Biochemist: The target is an AlpA family phage regulatory protein from Chromobacterium violaceum, and the binder is a nanobody. Residues are numbered sequentially along each chain.
Target sequence: MPPHVITLPETGYIRQPLLVGEAKSGKPGILPFSVSTLWRRVRAGTFPAPIKLSDRVTAWKAEDIREWLDSQNRAA
Starting nanobody sequence: DVQLVESGGGLVQPGGSLRLSCAASESISSSDTFAWYRQGPGEQRELVAVIPSEDYLIYADSVKGRFTISRDNAKNMVYLLMSNLRPEDTAVYYCNRILGGPWGQGTQVTVSS

Backbone model:
């Protein structure tokens, strides 16, 4: 089976499944932690806060995710 | 810590191709998530391609269809095949694991006529 190819937005918004995947389907995200870990980090201020695009749509700015990833790899 | 060394950069004309290599200092597992990043002049480092598993490949919109990430576990290598290169692809390219260790030196890709 050929691999699934997914697009990462460079600008605009990234929703939760692209970040941490979907456990039920086995689809991975770009980050190696669970949905519960994602929200724990958001609450603690150790991961970027999301923006509500509507009552039912929460997303992260693509730029904030890029900056966060870059900062995490510098730590060593 | 796994050390990662990038190579394969160079000067190419628009429309050209390059294959970047990322050599790991230790055996790499199929469960490791590797990524290629790039940083253009005066720009923030940006994520270009991610390989979280053998079944899923993730690409930035600007490179999808032109770049291919792959890996060869027997050789402890991760690759980025770049095709149909454009001047805006000019950058230093870095390989790392997602949430991995410190950045390597990167490899310079320059696309200019």
């Amino acid at each position: 089976m050929p691999p699934h190819v997914i697009t990462l937005p460079e600008t605009g918004y990234i929703r939760q499944p692209l970040l941490v995947g979907e456990a039920k389907s086995g689809k991975p995200g770009i980050l190696p932690f669970s949905v519960s870990t994602l929200w724990r980090r958001v609450r603690a201020g150790t991961f970027p806060a999301p923006i509500k695009l509507s009552d039912r749509v929460t997303a992260w700015k693509a730029e904030d995710i890029r900056e966060w990833l870059d900062s995490q790899n510098r730590a060593a | 810590d796994v050390q990662l060394v990038e190579s394969g950069g160079g000067l190419v004309q628009p429309g050209g191709s390059l294959r970047l290599s990322c050599a790991a200092s230790e055996s790499i597992s199929s469960s490791d998530t590797f990524a290629w990043y790039r940083q253009g002049p005066g720009e923030q480092r940006e994520l270009v391609a991610v390989i979280p598993s053998e079944d899923y490949l993730i690409y930035a919109d600007s490179v999808k269809g032109r770049f291919t990430i792959s890996r060869d576990n027997a050789k402890n290598m991760v690759y980025l095949l770049m095709s149909n290169l454009r001047p805006e692809d000019t950058a230093v390219y870095y390989c790392n694991r997602i949430l991995g260790g410190p950045w390597g030196q990167g490899t310079q890709v320059t696309v200019s006529s």
All structures and binding effects here are computed, not measured, so experiments could tell a different story. The first round is p.Asp55Ser, in CDR2, the second of the nanobody's three binding loops. What does it do?

Structural biologist: Computed binding goes down, so the starting design remains the running best. Asp55 pairs with target His4 backbone to backbone, and Ser55 keeps that hydrogen bond. What disappears is a backbone hydrogen bond from the binder's Asp61 to target Glu10. That loss may contribute, but the contacts at position 55 itself don't explain the drop.

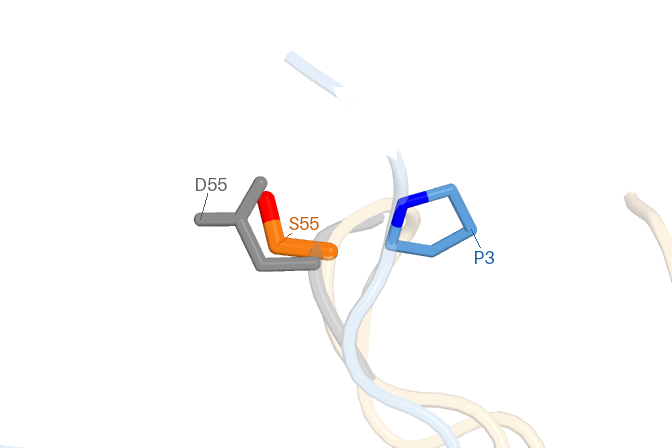
Close-up of p.Asp55Ser, with the old side chain gray, the new one orange and target residue Pro3 blue. Each close-up shows one of several predicted models, with close polar atoms joined by dashes; some don't hold up in repeat predictions, and the text doesn't count them.

Biochemist: Next is p.Asn96Thr in CDR3, where Asn96 only grazes target Asn73. How does threonine fare?

Structural biologist: It ranks lower, and the running best is unchanged. Thr96 actually gains a hydrogen bond to Asn73. Meanwhile, around target Glu10, the binder loses the packing of Ala60 and the backbone hydrogen bond of Asp61, though Glu46 also no longer sits close to that like charge. One plausible reading is that the new bond doesn't make up for the looser contact at Glu10.

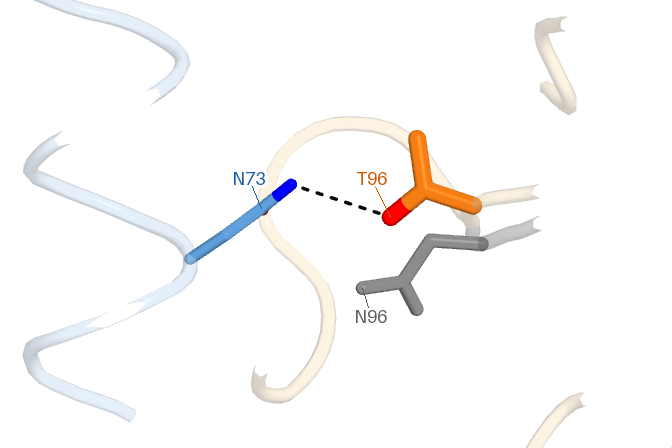
Close-up of p.Asn96Thr, with target residue Asn73 drawn.

Biochemist: The third round is p.Tyr56Gln, in CDR2. Tyr56 lies against target His4, Ile6, Lys27 and Pro28. What happens with glutamine there?

Structural biologist: The predicted effect is strongly negative, and Tyr56 stays. With Gln56, the model no longer places the nanobody reliably on the target, so there are no new contacts to read. Glutamine is polar and has no aromatic ring, which probably makes it a poor replacement for tyrosine's broad packing surface.

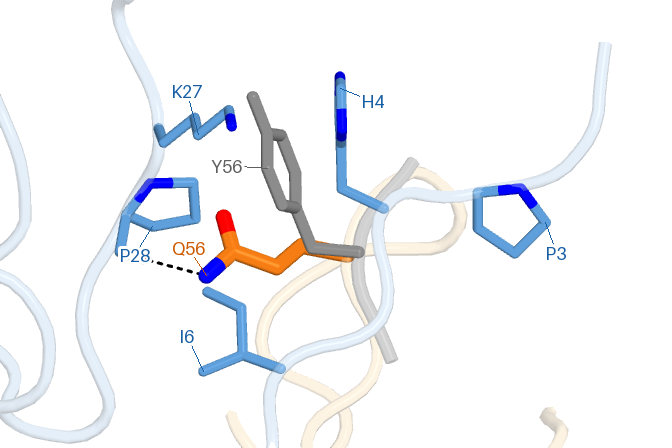
Close-up of p.Tyr56Gln, with target residues Pro3, His4, Ile6, Lys27 and Pro28 drawn.

Biochemist: And p.Tyr56Val, which puts a small nonpolar side chain at the same position?

Structural biologist: This one is computed to be unfavorable, though less severely than glutamine, and it isn't carried forward. Val56 still touches Pro28 but loses His4, Ile6 and Lys27. Near Glu10, the contacts from Ala60 and Asp61 go as well. Valine is probably too small to cover the surface that tyrosine spans.

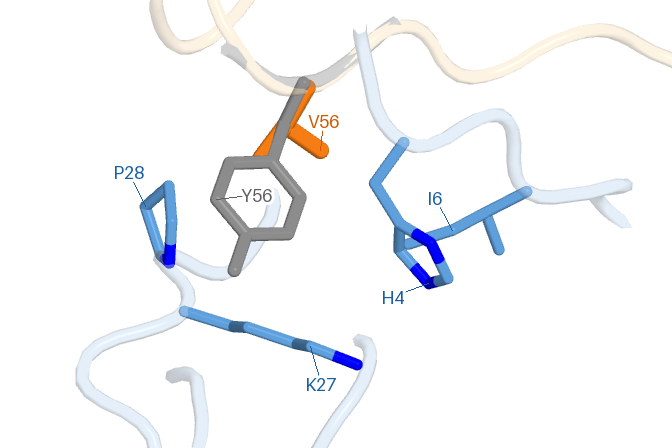
Close-up of p.Tyr56Val, with target residues His4, Ile6, Lys27 and Pro28 drawn.

Biochemist: Two residues along is p.Ile58Pro, also in CDR2. Ile58 sits in a greasy patch of target Ile6, Leu18 and Ile30. What does proline do?

Structural biologist: It is predicted to be severely damaging, and Ile58 is retained. The modelled complex loses its dependable placement, so Pro58 has no contacts worth interpreting. Proline restricts the backbone and has a different shape from isoleucine; either could upset this patch, and the prediction doesn't separate the two.

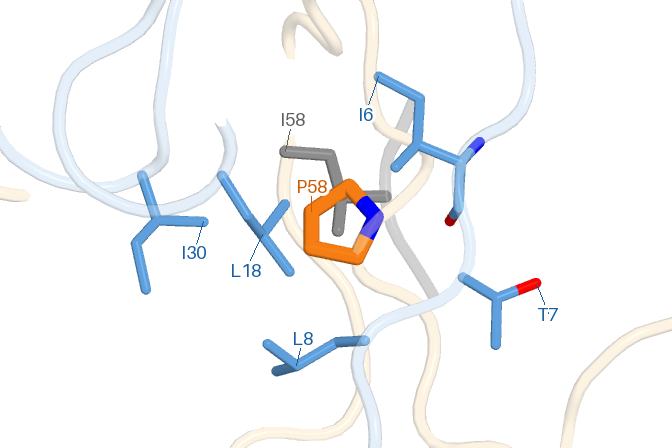
Close-up of p.Ile58Pro, the variant laid onto the earlier design's pose, with target residues Ile6, Thr7, Leu8, Leu18 and Ile30 drawn.

Biochemist: Now CDR1, with p.Thr33Tyr. Thr33 makes only slight contact with target Ile30. What does tyrosine change?

Structural biologist: Computed binding goes up, and the Tyr33 design becomes the running best. Tyr33 packs against Ile30, Leu31 and Pro32, a nonpolar stretch of a target loop. The binder's Ile58 also picks up Gly29, while Asp61 gives up its backbone hydrogen bond to Glu10. The likely gain is a large aromatic side chain covering a surface that threonine hardly reaches.

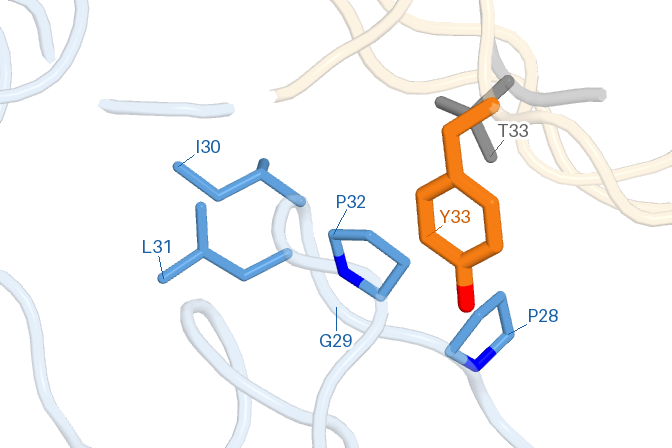
Close-up of p.Thr33Tyr, with target residues Pro28, Gly29, Ile30, Leu31 and Pro32 drawn.

Biochemist: With Tyr33 in place, the next substitution is p.Leu57Pro in CDR2. Leu57 packs on target Pro3 and pairs through its backbone with His4 and Ile6. What is the result?

Structural biologist: It ranks lower, so Leu57 stays. Pro57 still packs on Pro3, but both backbone hydrogen bonds are gone. Proline lacks the backbone N–H of other residues, which probably makes it a poor fit where the chain pairs with a target strand. Nearby, Asp61 trades its packing on Thr7 for a hydrogen bond to the same residue.

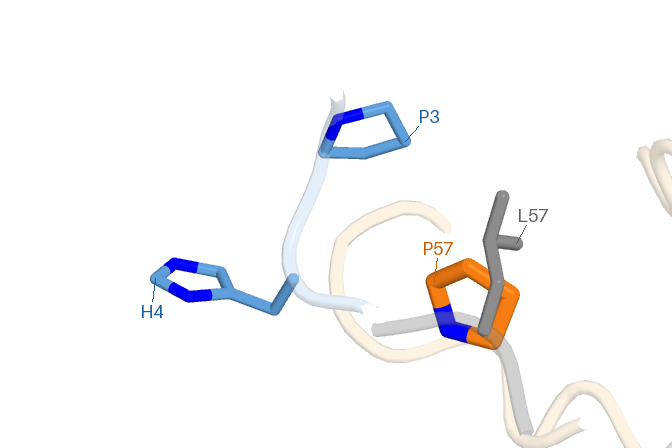
Close-up of p.Leu57Pro, with target residues Pro3 and His4 drawn.

Biochemist: Then p.Tyr56Val returns, this time in the Tyr33 background. Here Tyr56 contacts target His4, Lys27 and Pro28. Does the new background alter the outcome?

Structural biologist: No, the predicted effect is negative again, and the running best keeps Tyr56. Val56 holds on to Pro28 and loses His4 and Lys27, with no other contact changes noted. The same inference applies: valine offers too little surface.

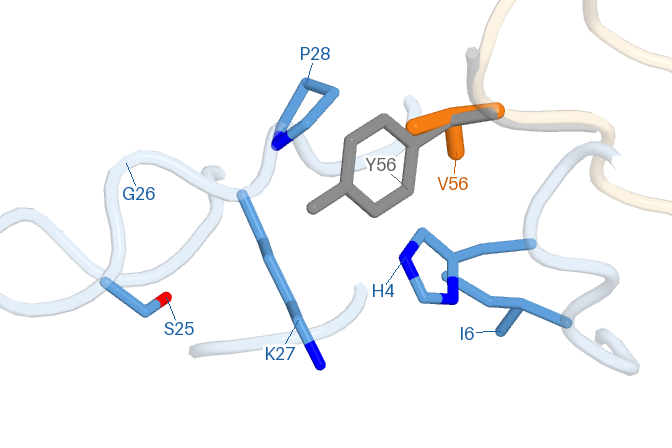
Close-up of p.Tyr56Val in the Tyr33 background, with target residues His4, Ile6, Ser25, Gly26, Lys27 and Pro28 drawn.

Biochemist: What about p.Pro52Leu, in CDR2? Pro52 packs on target Pro28.

Structural biologist: Computed binding goes down sharply, and Pro52 is kept. The model can't settle on a trustworthy arrangement with Leu52, so the contacts can't show why. Leucine is also nonpolar, so greasiness alone doesn't seem to be enough; its bulkier, more flexible side chain may suit this spot less well than compact proline.

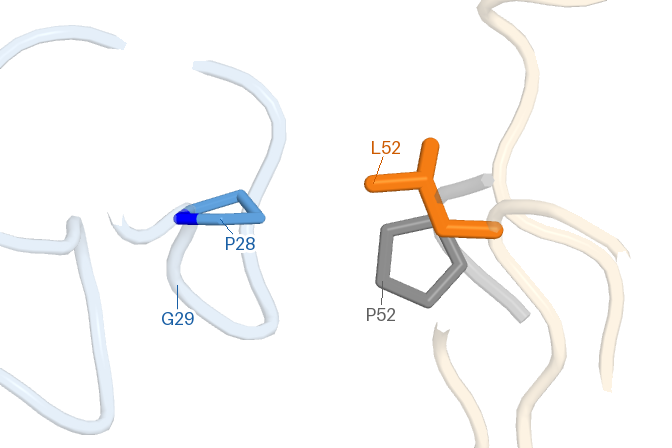
Close-up of p.Pro52Leu, with target residues Pro28 and Gly29 drawn.

Biochemist: Nearby in CDR2 is p.Val50Arg. Val50 packs on target Ile30. How does arginine compare?

Structural biologist: It is computed to be highly unfavorable, and the running best doesn't change. Again the predicted placement becomes unreliable. A long, positively charged side chain is probably a poor match for the nonpolar surface at Ile30, where small, nonpolar valine fits.

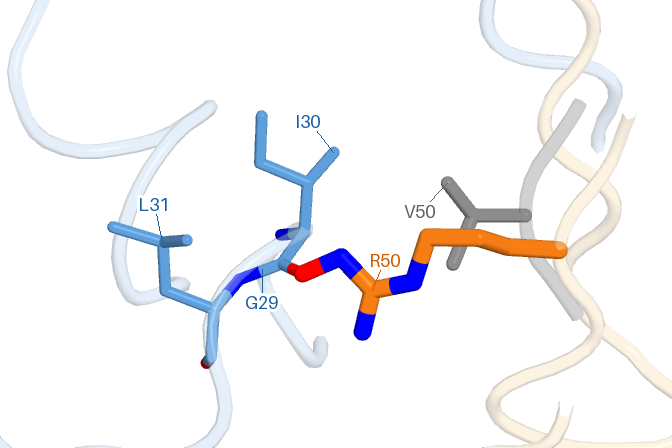
Close-up of p.Val50Arg, with target residues Gly29, Ile30 and Leu31 drawn.

Biochemist: Position 56 comes up once more, with p.Tyr56Ala. What remains when the side chain is cut back this far?

Structural biologist: The variant ranks lower and is set aside. Ala56 touches Pro28 but not His4 or Lys27, much like valine. The binder's Pro102 also loses its packing on target Ala76. Losing most of tyrosine's surface is the likely main cost.

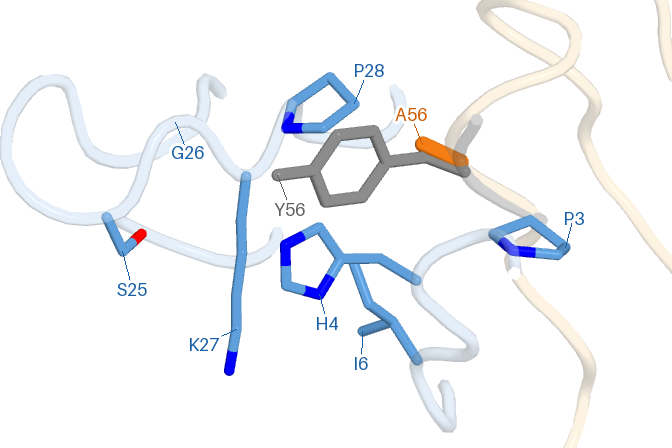
Close-up of p.Tyr56Ala, with target residues Pro3, His4, Ile6, Ser25, Gly26, Lys27 and Pro28 drawn.

Biochemist: And p.Tyr56Arg, which is long but charged?

Structural biologist: This is predicted to be very damaging, so tyrosine stays. Arg56 keeps His4 and Pro28 and loses only Lys27, which means contact loss alone doesn't account for the size of the drop. Like glutamine, arginine is polar and not aromatic, and its positive charge may be unwelcome near Lys27.

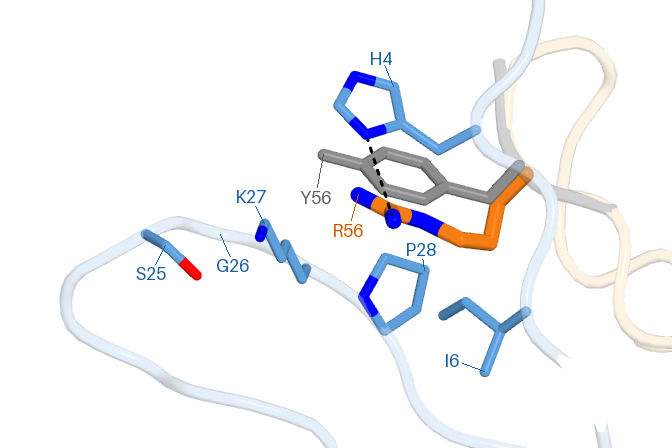
Close-up of p.Tyr56Arg, with target residues His4, Ile6, Ser25, Gly26, Lys27 and Pro28 drawn.

Biochemist: Over in CDR3 is p.Pro102Arg. Pro102 packs on target Ala76, near the end of the target chain. What does arginine do there?

Structural biologist: It is predicted to be advantageous, and Arg102 joins Tyr33 in the running best. The new side chain packs on Arg74 and hydrogen-bonds to the backbone of Ala75, in place of the Ala76 contact. Elsewhere, the binder's Asp1 forms a salt bridge with Arg74, Asn96 packs on Asn73, and Gly101 makes a backbone hydrogen bond to Asn73. Arginine's reach and polarity probably help, even though it lies beside a like charge.

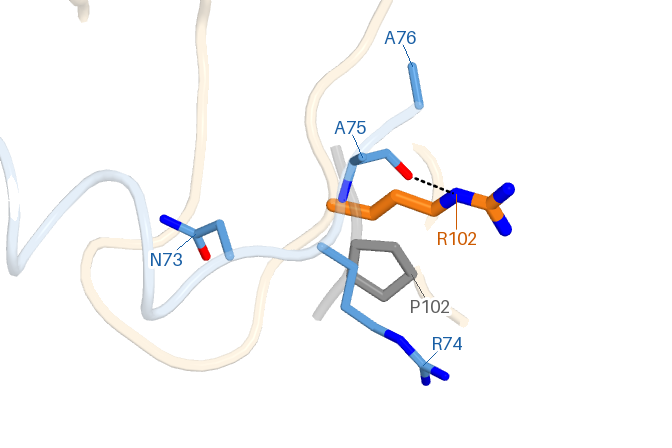
Close-up of p.Pro102Arg, with target residues Asn73, Arg74, Ala75 and Ala76 drawn.

Biochemist: In this background, p.Asp55Ser is tested again. Is the result the same as in the first round?

Structural biologist: Not quite: this time it is predicted to be tolerated, with computed binding about level. It isn't carried forward. The backbone hydrogen bond to His4 persists, and no other contact changes. Since that bond doesn't involve the side chain, a neutral result is reasonable.

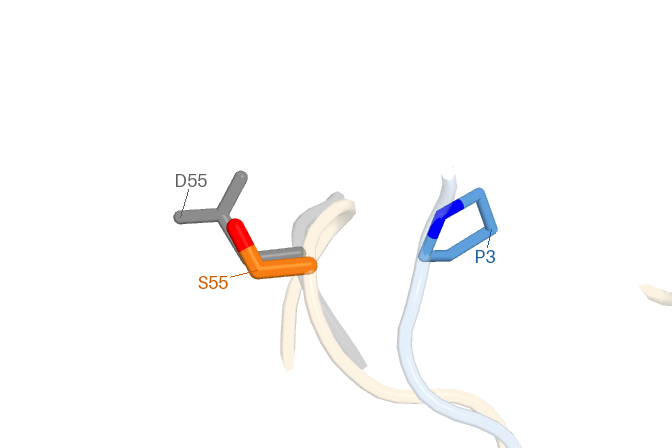
Close-up of p.Asp55Ser in the Tyr33 and Arg102 background, with target residue Pro3 drawn.

Biochemist: And p.Asp55Asn, which removes the charge but keeps a similar size?

Structural biologist: Computed binding is again essentially unchanged, and Asp55 remains. Asn55 makes the same backbone hydrogen bond to His4. Neither the charge nor the exact side chain seems to matter much in this background.

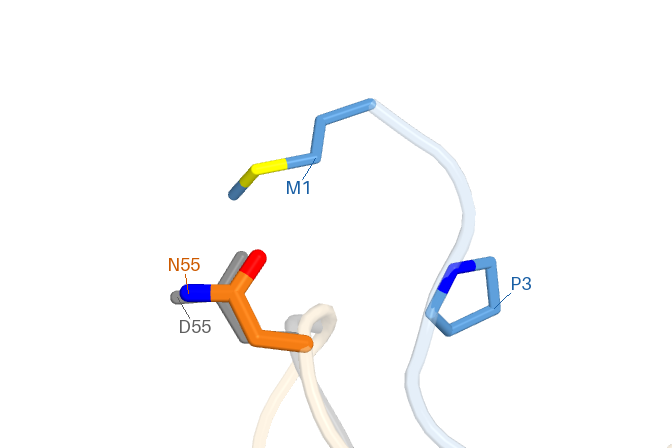
Close-up of p.Asp55Asn, with target residues Met1 and Pro3 drawn.

Biochemist: Back to position 58, with p.Ile58Phe. In the running best, Ile58 packs on target Ile6, Leu8, Gly29 and Ile30. What does phenylalanine do?

Structural biologist: It ranks higher, and Phe58 enters the running best. It keeps all four contacts and adds Leu18. The binder's Ile98 now reaches Leu69 and Arg102 reaches Ala76, while Leu47 lets go of Ile30. A larger aromatic side chain probably fills this nonpolar patch more fully.

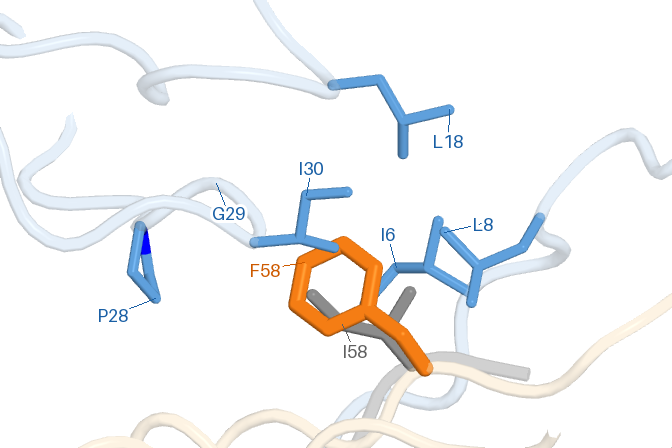
Close-up of p.Ile58Phe, with target residues Ile6, Leu8, Leu18, Pro28, Gly29 and Ile30 drawn.

Biochemist: Then p.Phe58Leu, at the same position. Can leucine stand in for phenylalanine?

Structural biologist: The predicted effect is strongly negative, so Phe58 stays. Leu58 holds Ile6 and Leu8 but loses Leu18, Gly29 and Ile30. The binder's Lys64 also loses its packing on Thr7, and Arg97 its backbone hydrogen bond to Asn73. Leucine is nonpolar but smaller and not aromatic, so it probably leaves part of the patch uncovered.

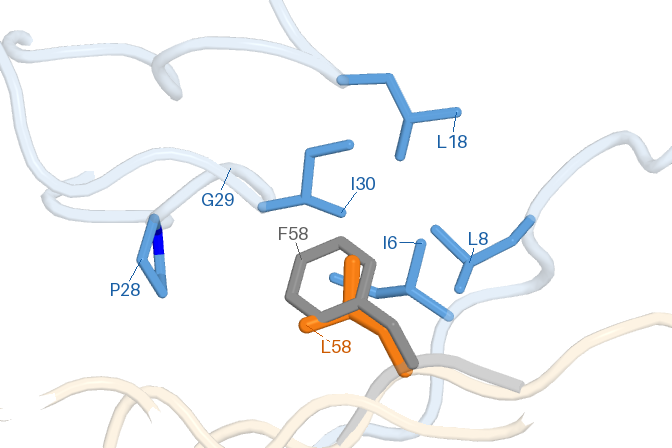
Close-up of p.Phe58Leu, with target residues Ile6, Leu8, Leu18, Pro28, Gly29 and Ile30 drawn.

Biochemist: Which design finishes as the overall best?

Structural biologist: The one carrying p.Thr33Tyr, p.Pro102Arg and p.Ile58Phe, which is predicted to bind far better than the starting design.
Final nanobody sequence: DVQLVESGGGLVQPGGSLRLSCAASESISSSDYFAWYRQGPGEQRELVAVIPSEDYLFYADSVKGRFTISRDNAKNMVYLLMSNLRPEDTAVYYCNRILGGRWGQGTQVTVSS

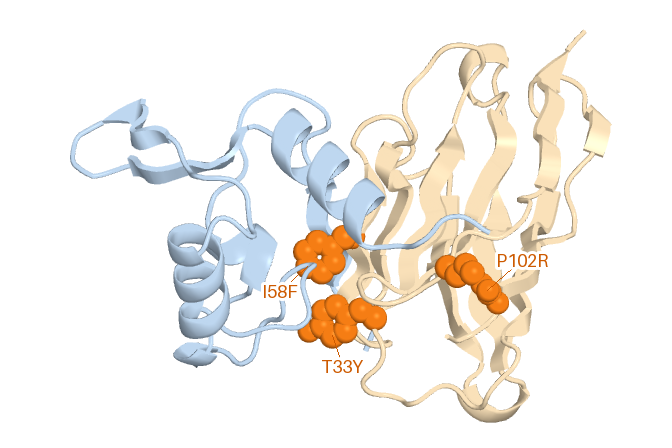
The whole final complex, with the target pale blue, the binder pale orange, and the side chains that differ from the start, Tyr33, Phe58 and Arg102, as orange spheres.

Biochemist: So what does this target want from a binder?

Structural biologist: The predictions favor broad nonpolar and aromatic cover over the target's Ile6, Leu8, Leu18 and the loop from Lys27 to Pro32. At position 58, phenylalanine is favored over isoleucine and leucine, and proline is disfavored. At 56, tyrosine outranks valine, alanine, glutamine and arginine, with the two polar replacements faring worst. At 33, tyrosine is favored over threonine, the only comparison there. Val50 and Pro52 are best left alone on present evidence, since arginine and leucine respectively cost a great deal.

Biochemist: And the backbone pairing and the far end of the target?

Structural biologist: CDR2 pairs with the target strand around His4 to Leu8, so the predictions argue against proline at 57. Position 55 looks more forgiving, because its contact comes from the backbone, though serine did rank lower in the starting design. Near Asn73 to Ala76, a long polar side chain is favored: arginine outranks proline at 102, but other contacts shifted too, so its own share is uncertain. At 96, asparagine is favored over threonine, for reasons the contacts leave unclear. Leu99 also packs on target Pro32, Phe33, Trp68 and Gln72, but no substitution tests it.